Client: The target is a winged helix-turn-helix transcriptional regulator from Alphaproteobacteria.

Target sequence: MLDPTLAALSDPNRRAILARLAEGEATVAEIAAPLPISQPAVSHHLKVLEEAGLILRRVDGQRRPCRIAPDALAPLEAWITRLRSAMEHNYQHLDAILAEAPEGD

Starting nanobody: EVQLVESGGGLVQPGGSLRLSCAASGFTLGRSFMSWVRQAPGKGLEWVSYIYDPFGAINYADSVKGRFTISRDNSKNTLYLQMNSLRAEDTASYYCARVRLRRSRFDVWGQGTLVTVSS

Folding the sequences together gives this model.
């Protein structure tokens, strides 16, 4: 799910929506209220976020509040961890080479 | 006490530039969701731009994209709006405001600074 996660996070309005949801669950109306984004546009963004696995919706009577999914960032975290580990390994390898470098010709 | 004070407005010819400032006191601007909003004479409020750095969220109204740039200087606790290629339709009072995300509302406004774009 890495590509959908990156695509969903690339839009500044979707990141602003996630900023609101980080403060707690919210309906479309509650998300749109502090943001300069129409309710139809918020609904579209929420579909993109939901399809990327970043949010969950639930039914509460007529309300459909959204929240950040518990493991929303897992694909991104795994990718970052793997990249960082590879970088650390290469750095340690370079250090070993430099420490053994000949002092003369 | 929480305050926002705008400055930098004035009279400018079409095609000109202005840089608006919004000095914040009583809170840390760089960790806040901040917005620029404008009101043309006799018109309602129009959103211009927002910035919220913890989420890398910056955006602009379509009418100003490519011409206006929002930014801030954390050492001066000040928000900026660089306005280039100004048009008559940009004539308005410009306000900076803080969004209280937890409360889903704007909670602090400045007094506004007037920008007039005229030949």
């Amino acid at each position: 799910m890495l590509d959908p996660t990156l695509a969903a996070l690339s839009d500044p309005n979707r990141r602003a929506i996630l900023a609101r949801l980080a403060e707690g669950e919210a309906t479309v109306a509650e998300i749109a209220a502090p943001l300069p984004i129409s309710q139809p546009a918020v609904s579209h963004h929420l579909k993109v976020l939901e399809e990327a696995g970043l949010i969950l919706r639930r039914v509460d009577g007529q309300r459909r509040p959204c929240r950040i999914a518990p493991d929303a960032l897992a694909p991104l975290e795994a990718w970052i961890t793997r990249l960082r580990s590879a970088m650390e390994h290469n750095y340690q390898h370079l250090d070993a080479i430099l420490a053994e470098a000949p002092e003369g010709d | 006490e929480v305050q926002l004070v705008e400055s930098g407005g004035g009279l400018v010819q079409p095609g000109g530039s202005l840089r608006l400032s919004c000095a914040a006191s009583g809170f840390t601007l760089g960790r806040s969701f901040m917005s620029w909003v404008r009101q043309a004479p006799g018109k309602g409020l129009e959103w211009v731009s927002y910035i919220y750095d913890p989420f890398g969220a910056i955006n602009y109204a379509d009418s100003v994209k490519g011409r206006f740039t929002i930014s801030r200087d954390n050492s001066k606790n000040t928000l900026y709006l660089q306005m280039n290629s100004l048009r008559a339709e940009d004539t308005a009072s410009y306000y900076c405001a803080r969004v209280r995300l937890r409360r889903s509302r704007f909670d602090v406004w400045g007094q506004g600074t007037l920008v007039t774009v005229s030949s």

Consultant: All structures and binding effects discussed here are computed predictions, not measurements.

Client: Numbering each chain sequentially, what happens with binder mutations Phe55 to Leu, Ala57 to Val, Leu101 to Pro and Arg102 to Lys?

Consultant: In the CDR2 loop, Phe55 touches target Leu18 and Ala19, and Ala57 meets target Ala16. In CDR3, Leu101 touches target Ala19, and Arg102 grazes target Glu23. The combination is predicted to impair binding severely. No reliable binding arrangement emerges, and no single mutation can be blamed.

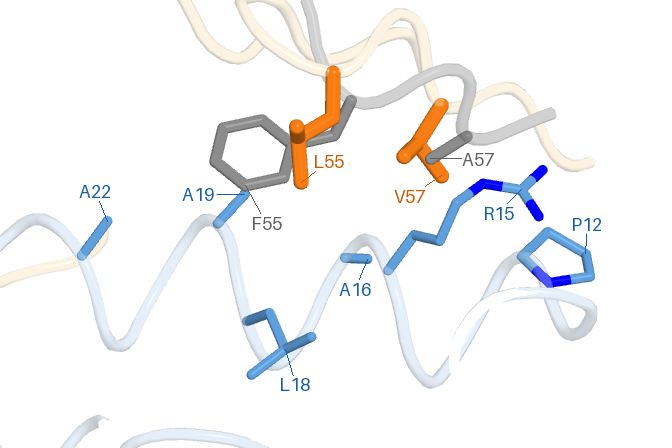
Phe55 to Leu and Ala57 to Val near target Ala16, Leu18 and Ala19, with old side chains gray, new ones orange and target residues blue. Only one of the repeated predictions is pictured each time, with dashes for its possible hydrogen bonds; some don't hold up in repeat predictions, and the text doesn't count them.

Client: What about Arg102 to Asn alone?

Consultant: Replacing the arginine that grazes target Glu23 is predicted to impair binding. The binder's placement becomes uncertain, perhaps because an attraction between opposite charges disappears.

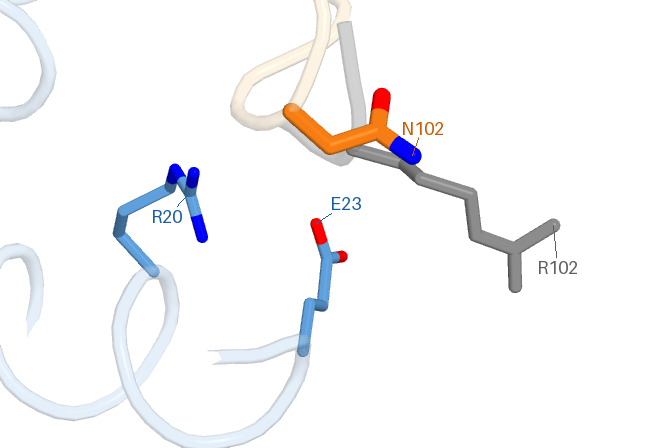
Arg102 to Asn, with target Arg20 and Glu23.

Client: And Arg102 to Tyr, at that same Glu23 contact on the target?

Consultant: Predicted binding suffers greatly, with no dependable model of the complex. A bulky, neutral ring probably cannot replace a flexible, positive side chain.

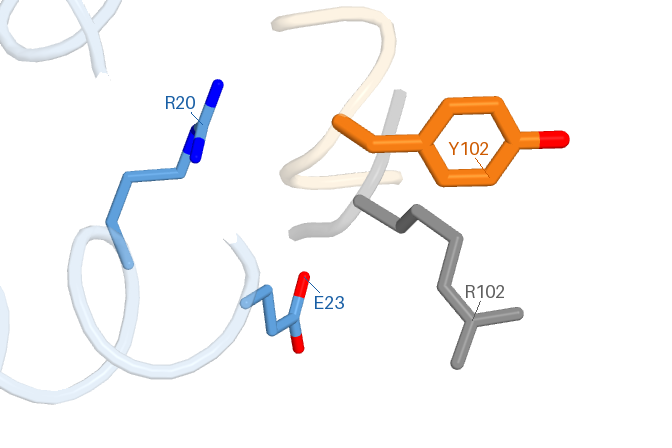
Arg102 to Tyr, with target Arg20 and Glu23.

Client: How does Phe106 to Leu fare?

Consultant: This CDR3 ring only brushes target Pro34, yet the mutation is predicted to impair binding. The docking is uncertain, and so slight a contact hardly explains the loss.

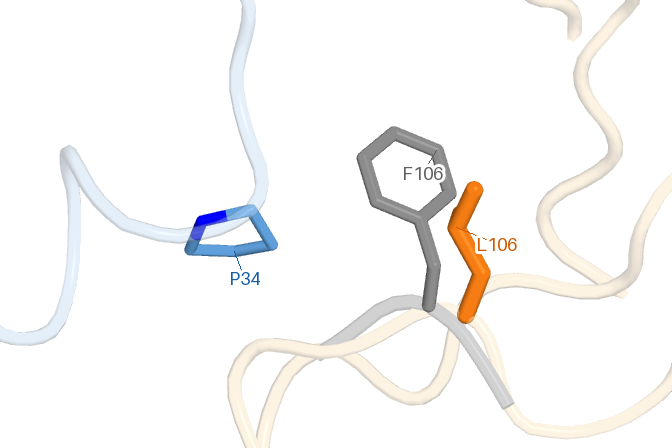
Phe106 to Leu beside target Pro34.

Client: What does Tyr50 to Met do?

Consultant: Tyr50, in CDR2, hydrogen-bonds to the target's Asn13 and the backbone of Pro12 and Asn13, while resting against its Ala16 and Pro36. Methionine is predicted to impair binding sharply, leaving no trustworthy placement. It lacks both ring and hydroxyl, so it probably cannot combine packing with those bonds.

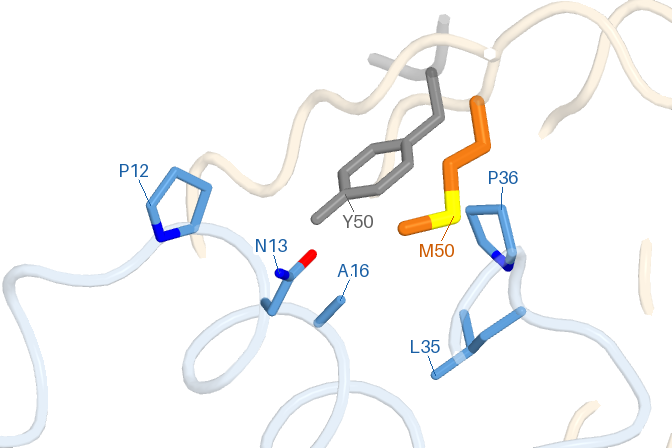
Tyr50 to Met among target Pro12, Asn13, Ala16 and Pro36.

Client: Suppose Phe55 to Leu comes with Val99 to Ile, Leu101 to Ile and Ser104 to Gly?

Consultant: Phe55 and Leu101 both meet target Ala19, Val99 touches target Pro34, and Ser104 hydrogen-bonds to target Arg20 and the target's Glu30 backbone. This variant is predicted to impair binding greatly, and its geometry is unresolved. Losing the serine hydroxyl may contribute, but the effects cannot be separated.

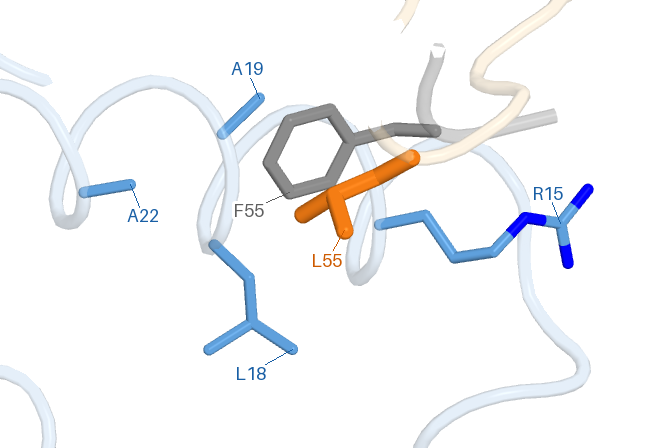
Phe55 to Leu near target Leu18, Ala19 and Ala22.

Client: And Gly56 to Leu?

Consultant: This CDR2 glycine hydrogen-bonds through its backbone to target Arg15. Leucine is predicted to improve binding, so this variant replaces the starting design as the current lead. The bond persists, and binder Leu101 gains contact with target Pro34. Leucine allows fewer backbone shapes than glycine, which may steady the loop.

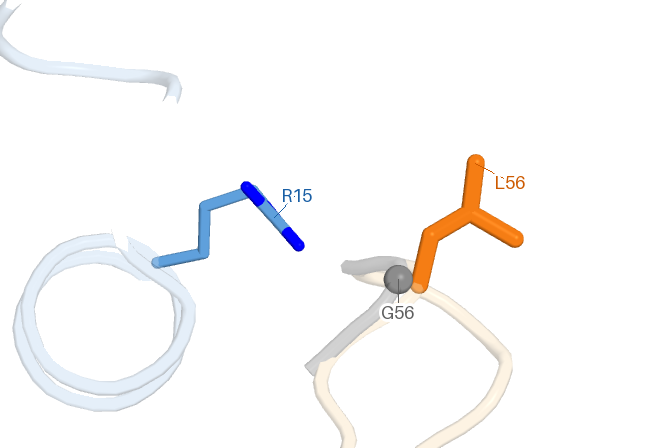
Gly56 to Leu beside target Arg15.

Client: What if Phe55 to Trp is added?

Consultant: Phe55 lies against target Leu18 and Ala19, its backbone bonded to target Arg15. Predicted binding is essentially unchanged, so the current lead stays. The larger ring reaches target Ala22, but the backbone bond goes, as does Leu101's contact with target Pro34. Gains and losses may cancel.

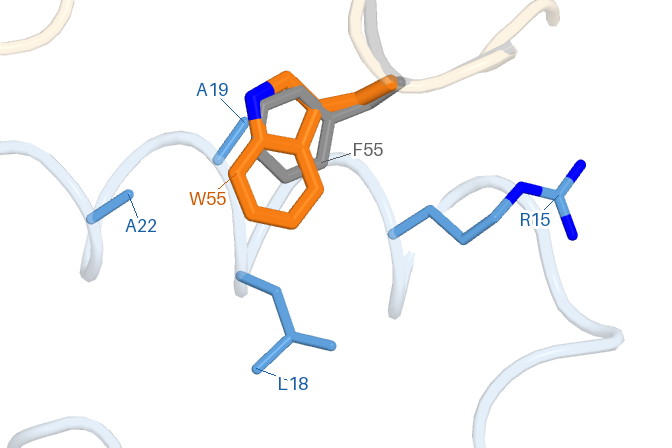
Phe55 to Trp, with target Arg15, Leu18, Ala19 and Ala22.

Client: How about Arg102 to Ala?

Consultant: In the current lead, Arg102 rests against target Glu23. Shortening it is predicted to impair binding. No clear arrangement remains, again suggesting that reach and positive charge matter here.

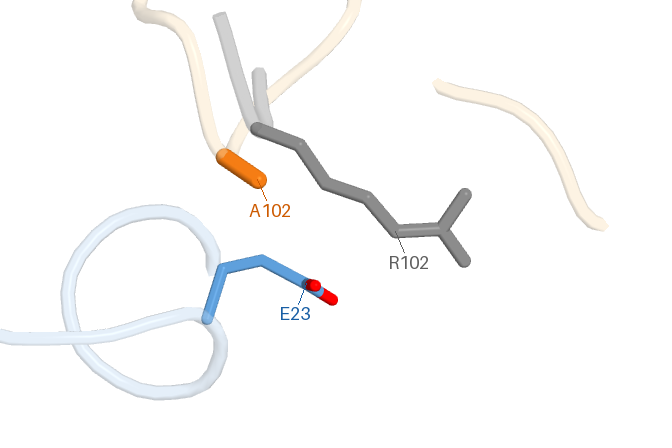
Arg102 to Ala beside target Glu23.

Client: What about Ile58 to Asn with Arg105 to Asn?

Consultant: Both are peripheral: Ile58 in CDR2 skims target Pro12, and Arg105 in CDR3 skims target Pro34. The pair is predicted to improve binding and joins the current lead. Asn58 remains marginal, and Asn105 has no lasting contact. Binder Ala57 gains target Arg15, while Leu101 and Ser104 leave target Pro34. These changes do not clearly explain the gain.

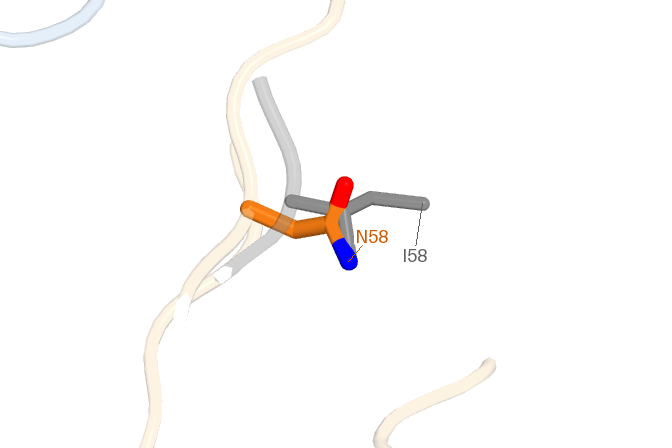
Ile58 to Asn, with no target residue close enough to draw.

Client: And Phe55 to Trp, Asn58 to Ile, Arg100 to Asp and Phe106 to Gly together?

Consultant: Phe55 contacts target Arg15, Leu18 and Ala19, Asn58 grazes target Pro12, Arg100 in CDR3 has no consistent partner, and Phe106 now leans on target Pro34. The set is predicted to improve binding and becomes the current lead. Trp55 again trades the bond to target Arg15 for contact with target Ala22. Restored Ile58 stays marginal, Asp100 brushes target Pro34, and Gly106 makes no stable contact. Tryptophan alone made little difference earlier, so no one mutation earns the credit.

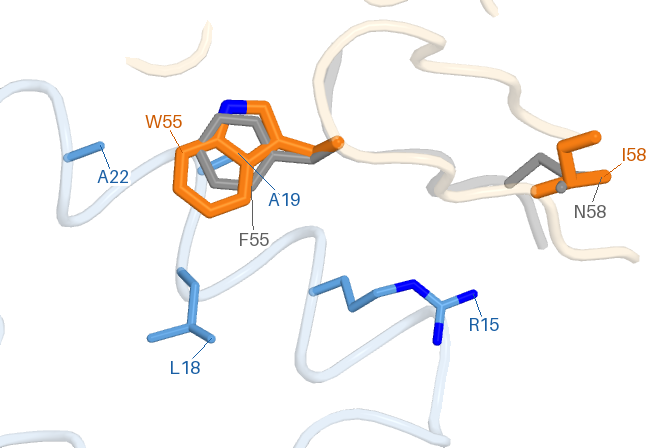
Phe55 to Trp and Asn58 to Ile, with target Arg15, Leu18, Ala19 and Ala22.

Client: What follows from Asn59 to Ile?

Consultant: Asn59, in CDR2, touches target Pro12 and hydrogen-bonds to target Asn13. Isoleucine is predicted to impair binding severely. The complex has no reliable geometry, plausibly because a branched, nonpolar side chain cannot supply that bond.

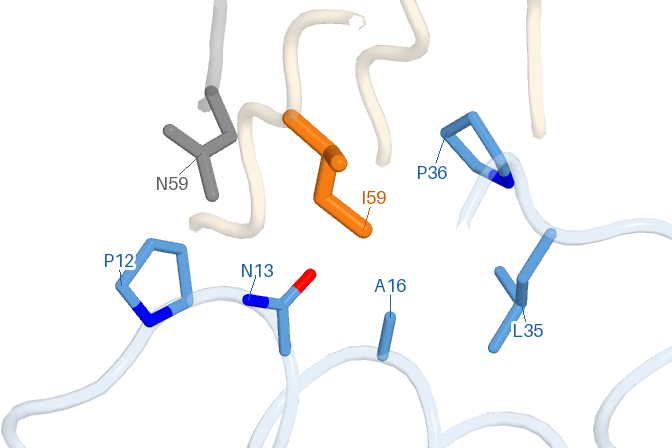
Asn59 to Ile near target Pro12 and Asn13.

Client: How do Arg102 to Tyr and Asn105 to Leu fare together?

Consultant: Arg102 meets target Glu23, while Asn105 has no regular partner. Modelled binding falls steeply. Tyr102 lies against target Arg20 instead, and Leu105 remains unengaged. Losing the charge pairing is the likelier cause, since tyrosine alone was also harmful.

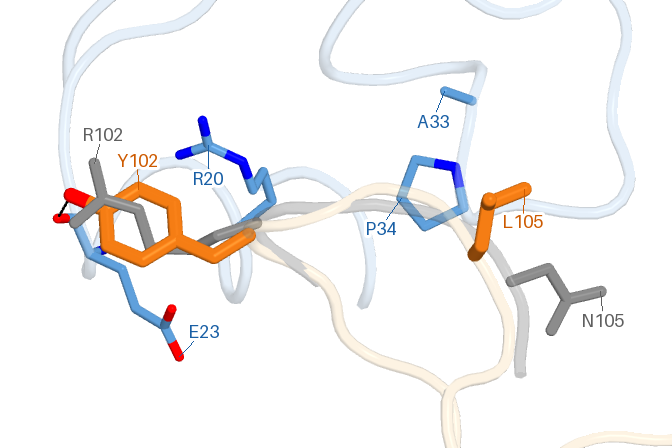
Arg102 to Tyr and Asn105 to Leu, with target Arg20, Glu23 and Pro34.

Client: And Tyr50 to Trp?

Consultant: Tyr50 bonds to target Pro12 and Asn13 and touches target Ala16 and Pro36. The swap is predicted to impair binding greatly, with no convincing placement. Given the methionine result, this site seems to need tyrosine's particular shape and hydroxyl, beyond hydrophobic bulk.

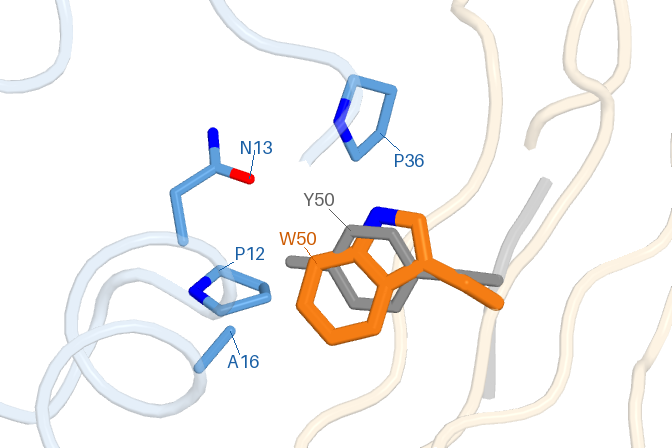
Tyr50 to Trp among target Pro12, Asn13, Ala16 and Pro36.

Client: What about Asp100 to Tyr?

Consultant: Asp100 only skims target Pro34, but a large loss of binding is predicted. Tyr100 grazes target Ala33 and the binder shifts. New contacts form, including a hydrogen bond from Tyr52 to target Glu23, while Trp55 loses target Leu18, and Leu101 loses target Ala19 and its backbone bond to target Arg20. The bulky ring may displace the binder from a better fit.

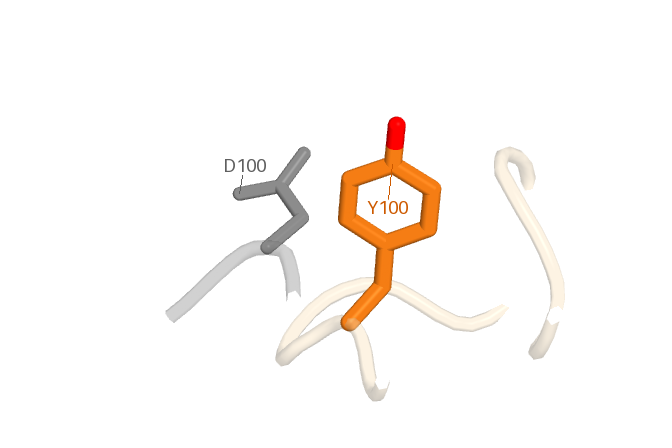
Asp100 to Tyr, with no target residue near enough to show.

Client: What does Leu101 to Met do?

Consultant: Leu101 sits against target Ala19 and Arg20, its backbone bonded to the latter. Methionine is predicted to impair binding. It keeps the target's Arg20 but exchanges Ala19 on the helix for Pro34 and Leu35 in the loop. Branched leucine probably fits the helix surface better.

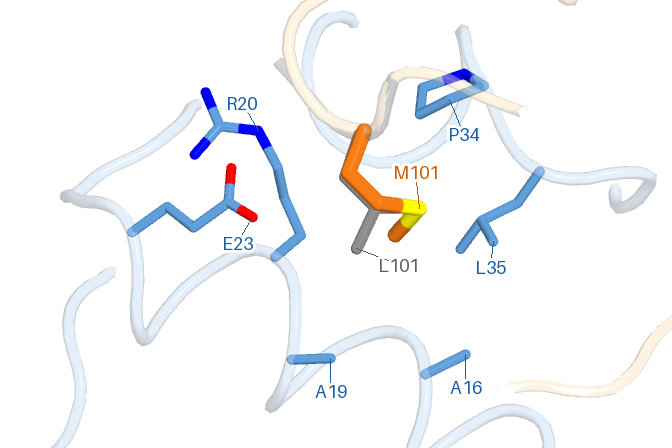
Leu101 to Met, with target Ala19, Arg20, Pro34 and Leu35.

Client: And Asn59 to Ser?

Consultant: Asn59 touches target Pro12 and bonds to target Asn13. Serine is predicted to improve binding and enters the current lead. It keeps that bond without the proline contact, while binder Tyr50 loses its bond to the target's Asn13 backbone. Given the isoleucine result, a small polar group may suit this spot, though the contacts alone do not explain the gain.

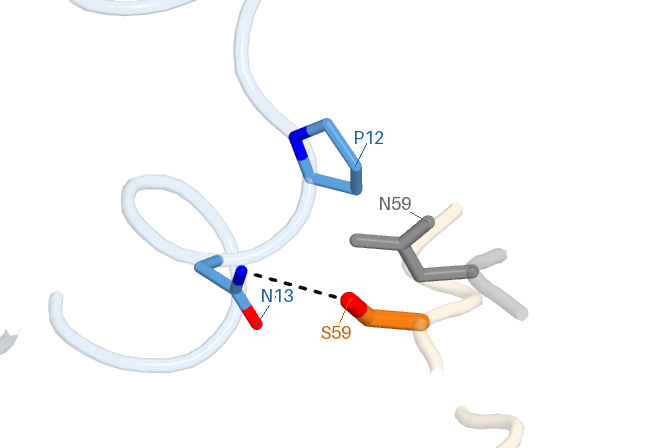
Asn59 to Ser beside target Pro12 and Asn13.

Client: Which design is best overall?

Consultant: That variant, predicted to bind far better than the start. It carries Phe55 to Trp, Gly56 to Leu, Asn59 to Ser, Arg100 to Asp, Arg105 to Asn and Phe106 to Gly.

Final sequence: EVQLVESGGGLVQPGGSLRLSCAASGFTLGRSFMSWVRQAPGKGLEWVSYIYDPWLAISYADSVKGRFTISRDNSKNTLYLQMNSLRAEDTASYYCARVDLRRSNGDVWGQGTLVTVSS

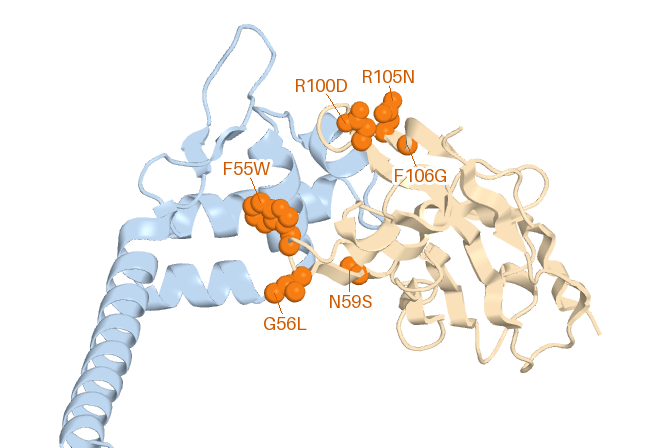
The final complex, with the target pale blue, the binder pale orange and side chains that differ from the start as orange spheres.

Client: What does this target want from a binder?

Consultant: The predictions favor nonpolar cover for the target's helical patch of Ala16, Leu18, Ala19 and Ala22, supplied by binder Tyr50, Tyr52, Ala57, Leu101 and an aromatic ring at 55. Framework Trp47 and CDR3 Val99 cover the target's loop around Pro34.

They also favor specific polar partners: Tyr50 and a small hydrogen-bonding residue at 59 for target Asn13, Ser104 and the CDR3 backbone for target Arg20, and Arg102, which forms a salt bridge with target Glu23 in the final model. At binder position 56, whose backbone bonds to target Arg15, leucine is preferred over glycine.

In the binder, they argue against replacing Tyr50, neutralizing Arg102, or placing isoleucine at 59, tyrosine at 100 or methionine at 101.